The target was the cadherin domain-containing protein from Lactobacillaceae.

Target sequence: MEINDFLTIDKLGNSFLAVKGYSENKNRDSGELESYSLEISIQDEKSPFYFDLITVKVKNLNPTVAVESLKNSKTTPVKLANLQMGQFNGRIWINCTDVLPVPTSK

Starting nanobody, numbered sequentially along the chain: DVQLVESGGGVVQPGGSLRLSCVASGYAFSNLRMDWYRQAPGKEREKVAHINIRNATDYADSAKGRFTISRDESKNTVYLQMNSLRPEDTAAYYCRALAKLSLRLYWGQGTLVTVSS

Here is the predicted structure of the unmutated complex.
Amino acid sequence: MEINDFLTIDKLGNSFLAVKGYSENKNRDSGELESYSLEISIQDEKSPFYFDLITVKVKNLNPTVAVESLKNSKTTPVKLANLQMGQFNGRIWINCTDVLPVPTSK
Amino acid sequence: DVQLVESGGGVVQPGGSLRLSCVASGYAFSNLRMDWYRQAPGKEREKVAHINIRNATDYADSAKGRFTISRDESKNTVYLQMNSLRPEDTAAYYCRALAKLSLRLYWGQGTLVTVSS
């Protein structure tokens, strides 16, 4: 099936910064935590979305990069597991199933 | 709400050039990614060109080498320079904006380009 949008998973590249900590998404009626969101800066210089900010919903209440580890709004390199996107009601949505650390040389 | 108004469409001979403009209002222009789409009669709407807030660009294969997208932040305007026009470029051309963070999509009403001898 042909992709009719410039914004696709492969066009985002593989270099992401979490710009600040997780935001909570709670059920409007019960107040129960349903998911987290992260603001992600696209850092792949070859991407047509380089330096853009997007919001990614994290469908994991216990992500590998812990909620506590992103406190104080530090920018942190992350990997995003199983990125998916779609379009609904005039808005693009982007999801992942986990937030993973970026390996270091040590 | 973002409003997008296209202009610059018209009738042009094959091999000719045309420059489309899209003026954005109602949102900070620096927070918008801008696209051109087009729809020819009887066809599905298709992507043409993309530019982001840092002037990174992408083009559909049909546009590469002939069309150039650019922006002028001081005028809140995105442009599509179309060169070497062909009859198959005949379409309604639409400006689209994608908002930072919210990822909401906004569409203009379109401007008609006709390429005919």

Every structure and binding outcome here was predicted by computation, and none was measured.

## Step 1: R96N+L101N

Both mutations lay in the binder's CDR3, where R96 formed a salt bridge with target D5, and L101 rested against target E39 and L53 while its backbone hydrogen-bonded to T55. As a result of R96N+L101N, predicted affinity fell sharply below that of the starting design, which remained the incumbent. The variant could not be placed reliably on the target. Asparagine offers neither arginine's charge nor leucine's nonpolar surface, and either loss may have mattered.

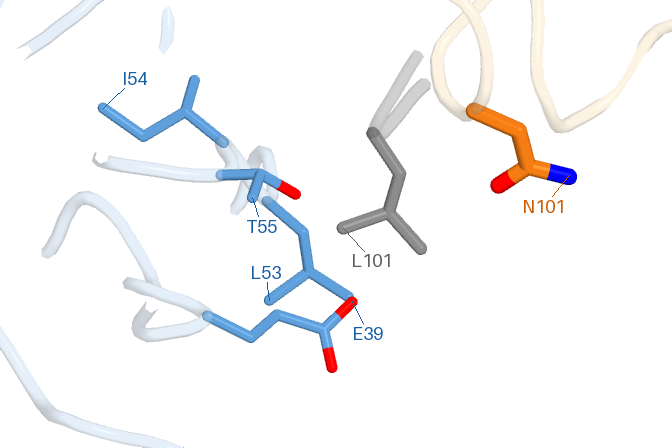
L101N beside target E39, L53, I54 and T55, with the old side chain gray, the new one orange and target residues blue. In every panel, a dashed line is a polar contact in that particular model; a bond that most other predictions lack is treated as absent in the text.

## Step 2: Y59F+L101S

Binder Y59, in CDR2, only grazed target F6, whereas L101 lay against target E39 and L53. The short version for Y59F+L101S: likely much worse binding. No dependable complex emerged. Phenylalanine removes only a hydroxyl, so suspicion fell on the second polar replacement of L101, though neither mutation was tested alone.

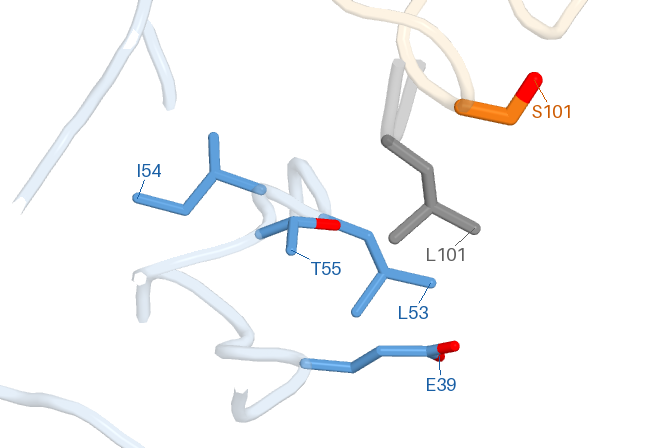
L101S, overlaid on the earlier design's pose, with target E39, L53, I54 and T55.

## Step 3: R33D+A56G

In the binder's CDR1, R33 lay against target D52, formed a salt bridge with it and hydrogen-bonded to the backbone of L53. Binder A56, in CDR2, touched target P48. As for R33D+A56G, the nanobody ended up binding far worse in the prediction, and its position was uncertain. An aspartate facing target D52 would plausibly be repelled, while glycine gave up the methyl group that could meet the proline ring.

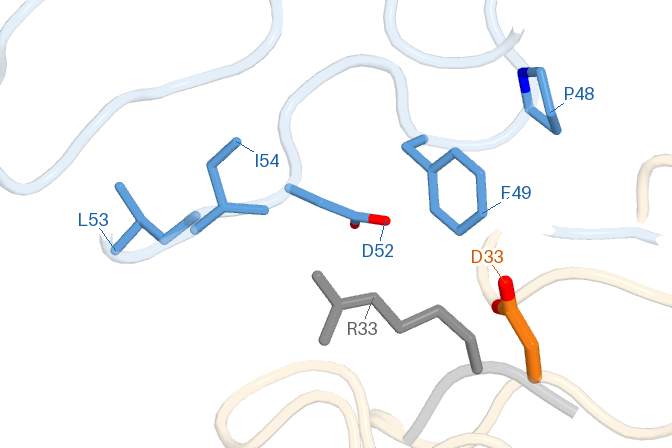
R33D with target P48, F49, D52, L53 and I54.

## Step 4: Y59I+R104Q

Binder Y59 made marginal contact with target F6, and R104, in CDR3, lay along target R91. If tested, Y59I+R104Q would be expected to come out far behind the incumbent. The model found no convincing arrangement of the two proteins. The old contacts did not explain so large a loss, although either residue may have helped to shape its own part of the nanobody.

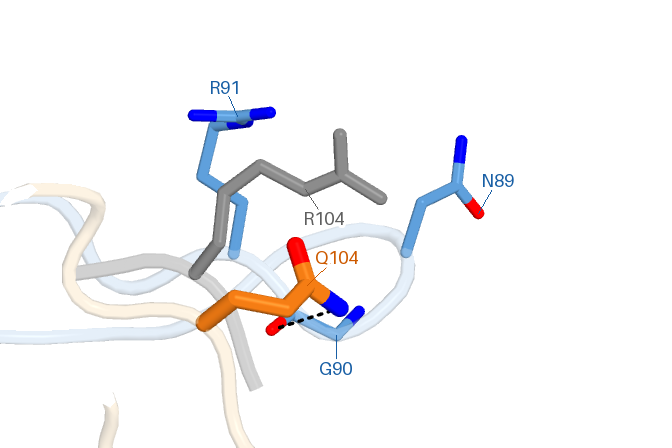
R104Q with target N89, G90 and R91.

## Step 5: S102V+R104F

Both CDR3 residues met target R91, S102 through a backbone hydrogen bond and R104 by lying against it. S102V+R104F was expected to weaken the complex greatly, and it gave no trustworthy binding geometry. Valine can in principle make the same backbone bond, and an aromatic ring can stack on arginine, so the cause may have been a change in loop shape.

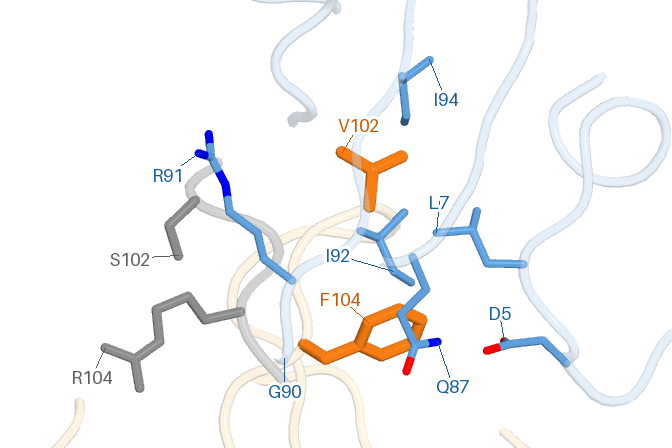
S102V+R104F, overlaid on the earlier design's pose, with target D5, L7, Q87, G90, R91, I92 and I94.

## Step 6: R33Q+R54S

Binder R33 engaged target D52 and the L53 backbone, while R54, in CDR2, leaned on target F51. With R33Q+R54S, computed affinity dropped steeply, and the binding mode was unresolved. These shorter polar residues probably surrendered the arginines' contacts without offering much nonpolar surface to a region rich in aromatic rings.

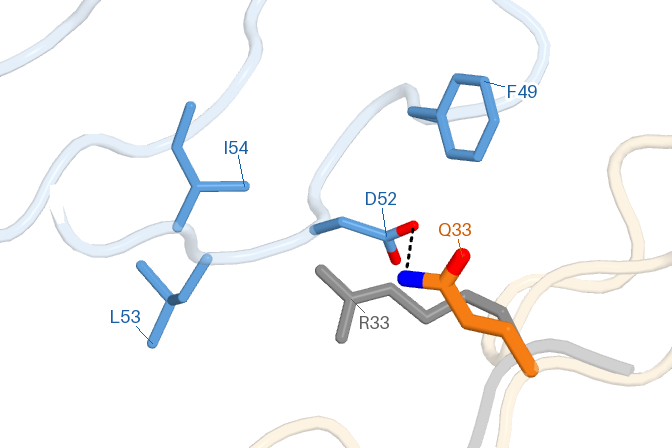
R33Q with target F49, D52, L53 and I54.

## Step 7: D35H+N52D

Binder D35, in CDR1, brushed target F6. Binder N52, in CDR2, hydrogen-bonded to the backbone of target P48 and Y50, and both touched and hydrogen-bonded to target D52. The verdict on D35H+N52D was a large predicted loss of binding, with no credible placement. Aspartate lacks asparagine's hydrogen-bond donor and would put a negative charge beside the target's own, a plausible cause, although the bulkier histidine may have contributed.

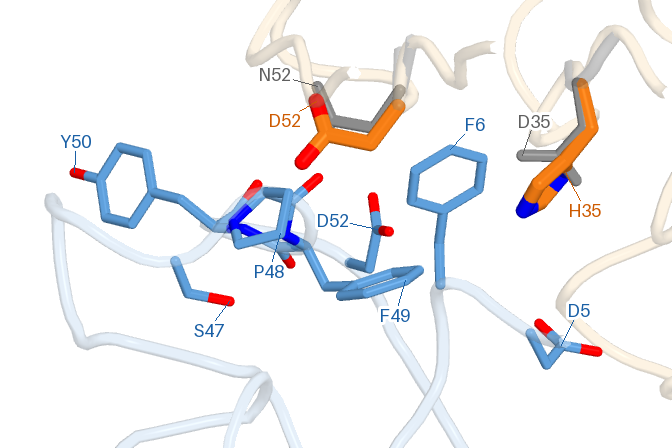
D35H+N52D, overlaid on the earlier design's pose, with target D5, F6, S47, P48, F49, Y50 and D52.

## Step 8: Y59K+R96E

Binder Y59 sat at the fringe of target F6, and R96 paired with target D5. Carrying Y59K+R96E, the nanobody was modelled as binding far worse, without a settled orientation. Reversing the charge at position 96 would turn attraction to D5 into repulsion. Still, every variant that altered Y59 had also fared badly, so the blame could not be assigned.

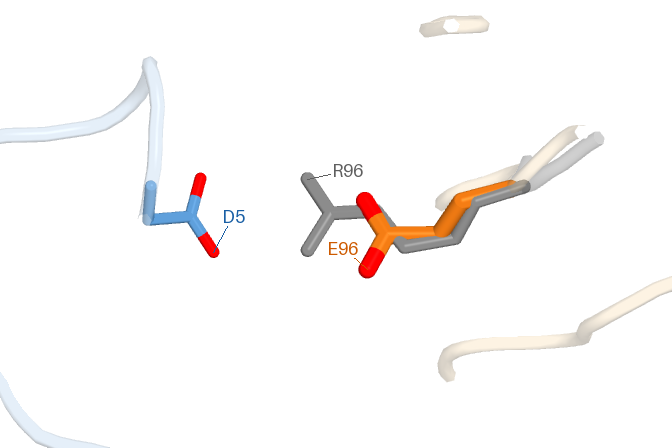
R96E with target D5.

## Step 9: R33L+K100R

Binder R33 held its salt bridge to target D52 and its hydrogen bond to the L53 backbone, while K100, in CDR3, rested on target L53. In a test, R33L+K100R would be expected to finish ahead of the starting design, and it became the incumbent.

Binder L33 gave up the polar bonds but nestled against target F49 and D52, and R100 kept the contact with L53. Binder D35 now lay near the like-charged target D5. The salt bridge from position 33 was therefore dispensable in this pairing. Leucine may have compensated by covering F49, a job for which aspartate and glutamine are poorly suited, but its share could not be separated from that of K100R.

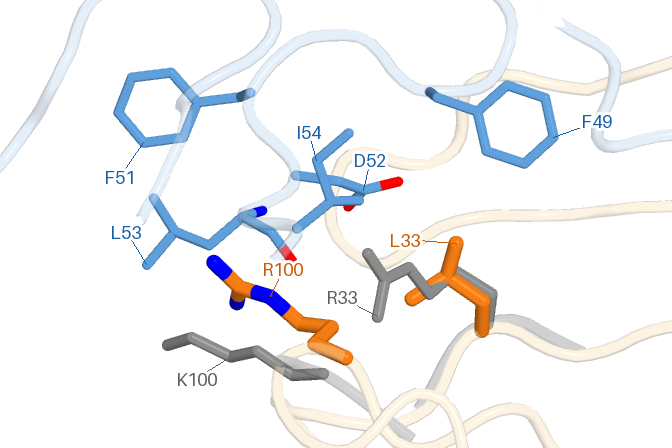
R33L+K100R with target F49, F51, D52, L53 and I54.

## Step 10: L98A+R100G

In the new incumbent's CDR3, L98 lay against target I92 and R100 against target L53. L98A+R100G was predicted to leave the complex much weaker. A98 kept no consistent contact, and G100 scarcely reached L53. Binder K47 also lost a hydrogen bond to the backbone of target I3, while the close approach of binder D35 to target D5 disappeared. Trimming both side chains probably uncovered nonpolar surface on the target's strands, and glycine may have loosened the loop.

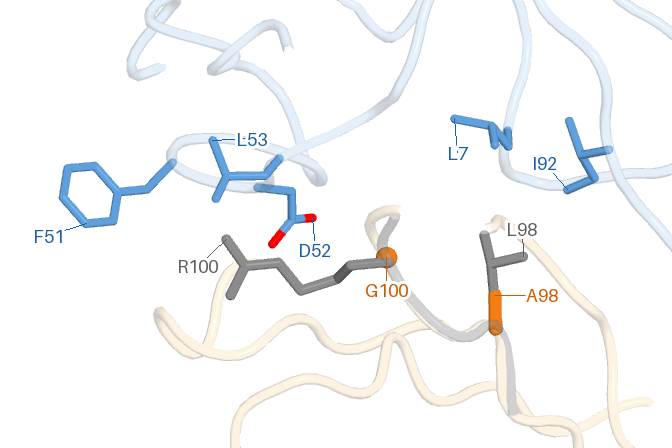
L98A+R100G with target L7, F51, D52, L53 and I92.

## Step 11: N52Q+I53Y

Binder N52 hydrogen-bonded to target P48, Y50 and D52, while its CDR2 neighbor I53 only skimmed D52. Following N52Q+I53Y, predicted affinity decreased severely, and no reliable complex formed. Glutamine keeps the amide but holds it farther out, which may have spoiled a closely fitted network. The large tyrosine could also have crowded the loop.

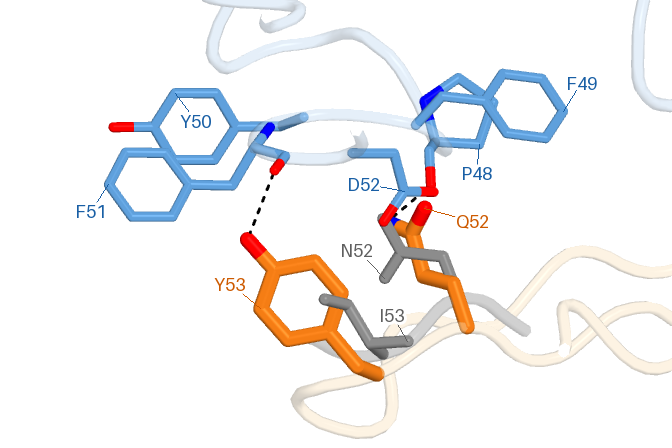
N52Q+I53Y with target P48, F49, Y50, F51 and D52.

## Step 12: R96L+L103I

Binder R96 supplied the salt bridge to target D5. L103, also in CDR3, lay against target I92 and I94 and shared a main-chain hydrogen bond with I92. In short, R96L+L103I likely meant far poorer binding, with the nanobody's location left in doubt. Like asparagine and glutamate before it, leucine at 96 could not balance the charge of D5. Isoleucine's branch near the backbone may also have fitted the strand less well.

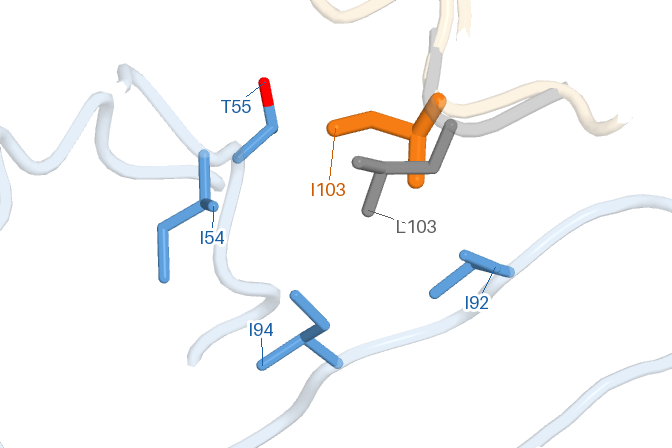
L103I with target I54, T55, I92 and I94.

## Step 13: D58E+R104Y

Binder D58, in CDR2, touched target F6 and P48 and formed a salt bridge with K11, on a target helix. Binder R104 lay against target R91 despite their like charges. With D58E+R104Y, the nanobody ended up a much poorer predicted binder.

E58 retained the same partners, and Y104 still met R91. However, binder H50 lost both its contact with target P48 and its hydrogen bond to that residue's backbone. The longer glutamate may have nudged CDR2 out of place, though tyrosine's role was not isolated. Removing the like-charge pairings at target R91 and, through binder D35, at D5 evidently did not compensate.

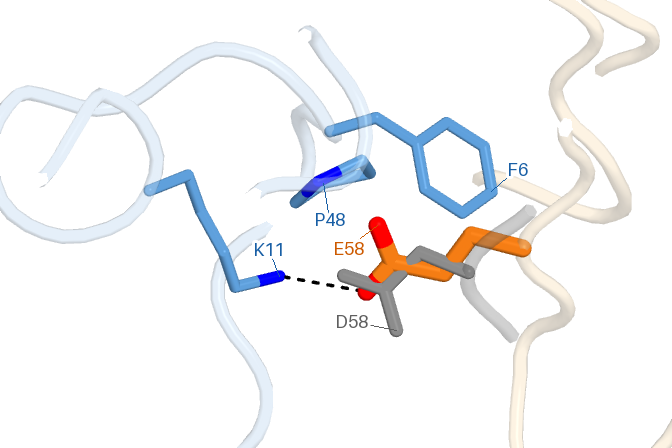
D58E with target F6, K11 and P48.

## Step 14: R100Y+S102E

Binder R100 covered target L53, and the backbone of S102 hydrogen-bonded to target R91. If tested, R100Y+S102E should trail the incumbent by a wide margin, according to the prediction. No well-defined complex appeared, so there was no evidence that glutamate paired with R91. A rigid ring may have fitted position 100 less well than the flexible chains of lysine and arginine.

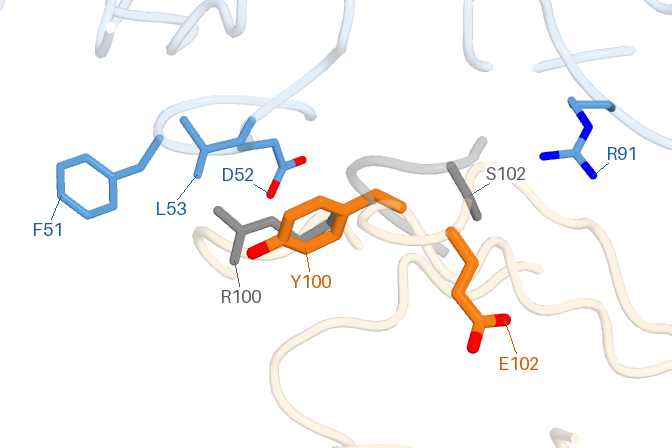
R100Y+S102E, overlaid on the earlier design's pose, with target F51, D52, L53 and R91.

## Step 15: R100Y+L105E

Binder R100 rested on target L53. L105, in CDR3, lay against target Q87, G90 and I92, with a main-chain hydrogen bond to G90. R100Y+L105E was expected to destabilize the complex markedly, and its geometry was again uncertain. Burying glutamate against I92 would be costly, but tyrosine at 100 had already featured in a large loss and might have been enough.

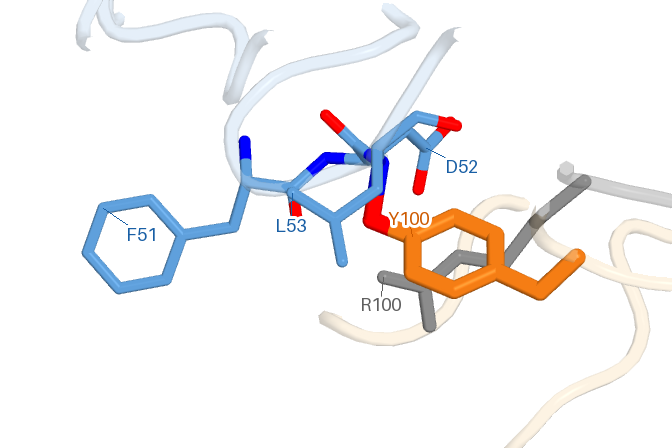
R100Y with target F51, D52 and L53.

## Step 16: R54L+T57I

In the binder's CDR2, R54 leaned on target F51, and T57 made only glancing contact with target P48. As a result of R54L+T57I, predicted affinity increased, and this variant became the incumbent.

Binder L54 lay against both Y50 and F51 of the target, while I57 remained peripheral. Elsewhere, binder R100 gained a hydrogen bond to the backbone of target F51, binder L103 reached target I54, and binder D35 no longer sat close to target D5. Leucine plausibly suited the aromatic pair better than charged arginine or small serine, although T57I may have helped indirectly.

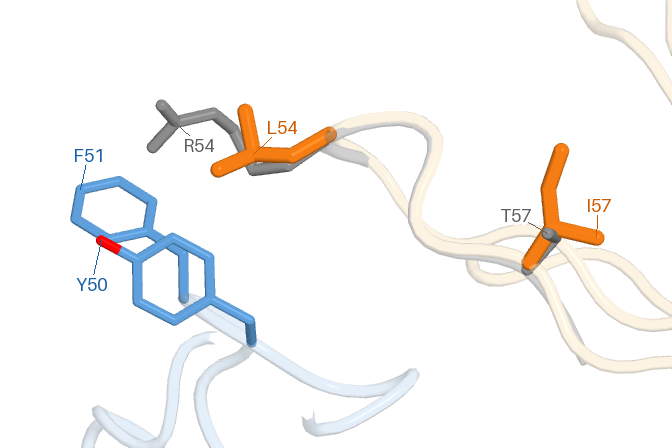
R54L+T57I with target Y50 and F51.

## Step 17: L54Y+L105H

Binder L54 covered target Y50 and F51, and L105 fitted against target Q87, G90 and I92. The short version for L54Y+L105H: binding was likely far worse, so the incumbent stayed. The variant could not be positioned with any certainty. Tyrosine may have been too bulky at 54, and histidine, like glutamate earlier, brought polarity to a site that appeared to prefer leucine.

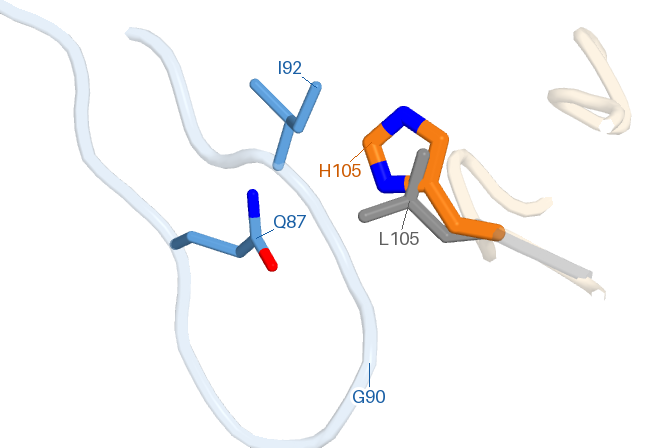
L105H, overlaid on the earlier design's pose, with target Q87, G90 and I92.

## The resulting design and the target's preferences

The best design was that of step 16, carrying R33L+R54L+T57I+K100R. It was predicted to bind far better than the starting nanobody, with a confidently modelled interface.

Final sequence: DVQLVESGGGVVQPGGSLRLSCVASGYAFSNLLMDWYRQAPGKEREKVAHINILNAIDYADSAKGRFTISRDESKNTVYLQMNSLRPEDTAAYYCRALARLSLRLYWGQGTLVTVSS

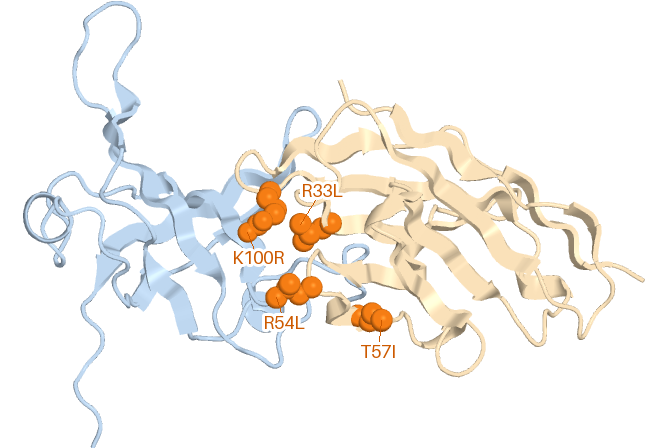
The whole final complex, with the target pale blue, the binder pale orange and side chains that differ from the start as orange spheres.

Because mutations always came in pairs, the preferences at single positions remained inferences. The predictions favored medium-sized nonpolar side chains against the target's aromatic patch, with binder L33 on F49 and binder L54 on Y50 and F51. They also favored keeping the CDR3 leucines: L98 and L103 on the target's isoleucines, L101 on E39 and L53, and L105 on Q87, G90 and I92. A long, flexible, basic residue suited binder position 100, over target L53.

The favored polar contacts were binder R96 with target D5, binder D58 with target K11, and binder H50 and N52 along the target loop from P48 to Y50. Framework residues Y37, R45 and K47, never varied, held the target's N-terminal segment around N4.

The predictions disfavored variants that placed acids opposite target D5 or D52, shrank the CDR3 leucines or made them polar, lengthened binder N52 or D58, or put tyrosine at binder position 54 or 100. They also favored leaving binder Y59, S102 and R104 alone, for reasons the contacts did not reveal.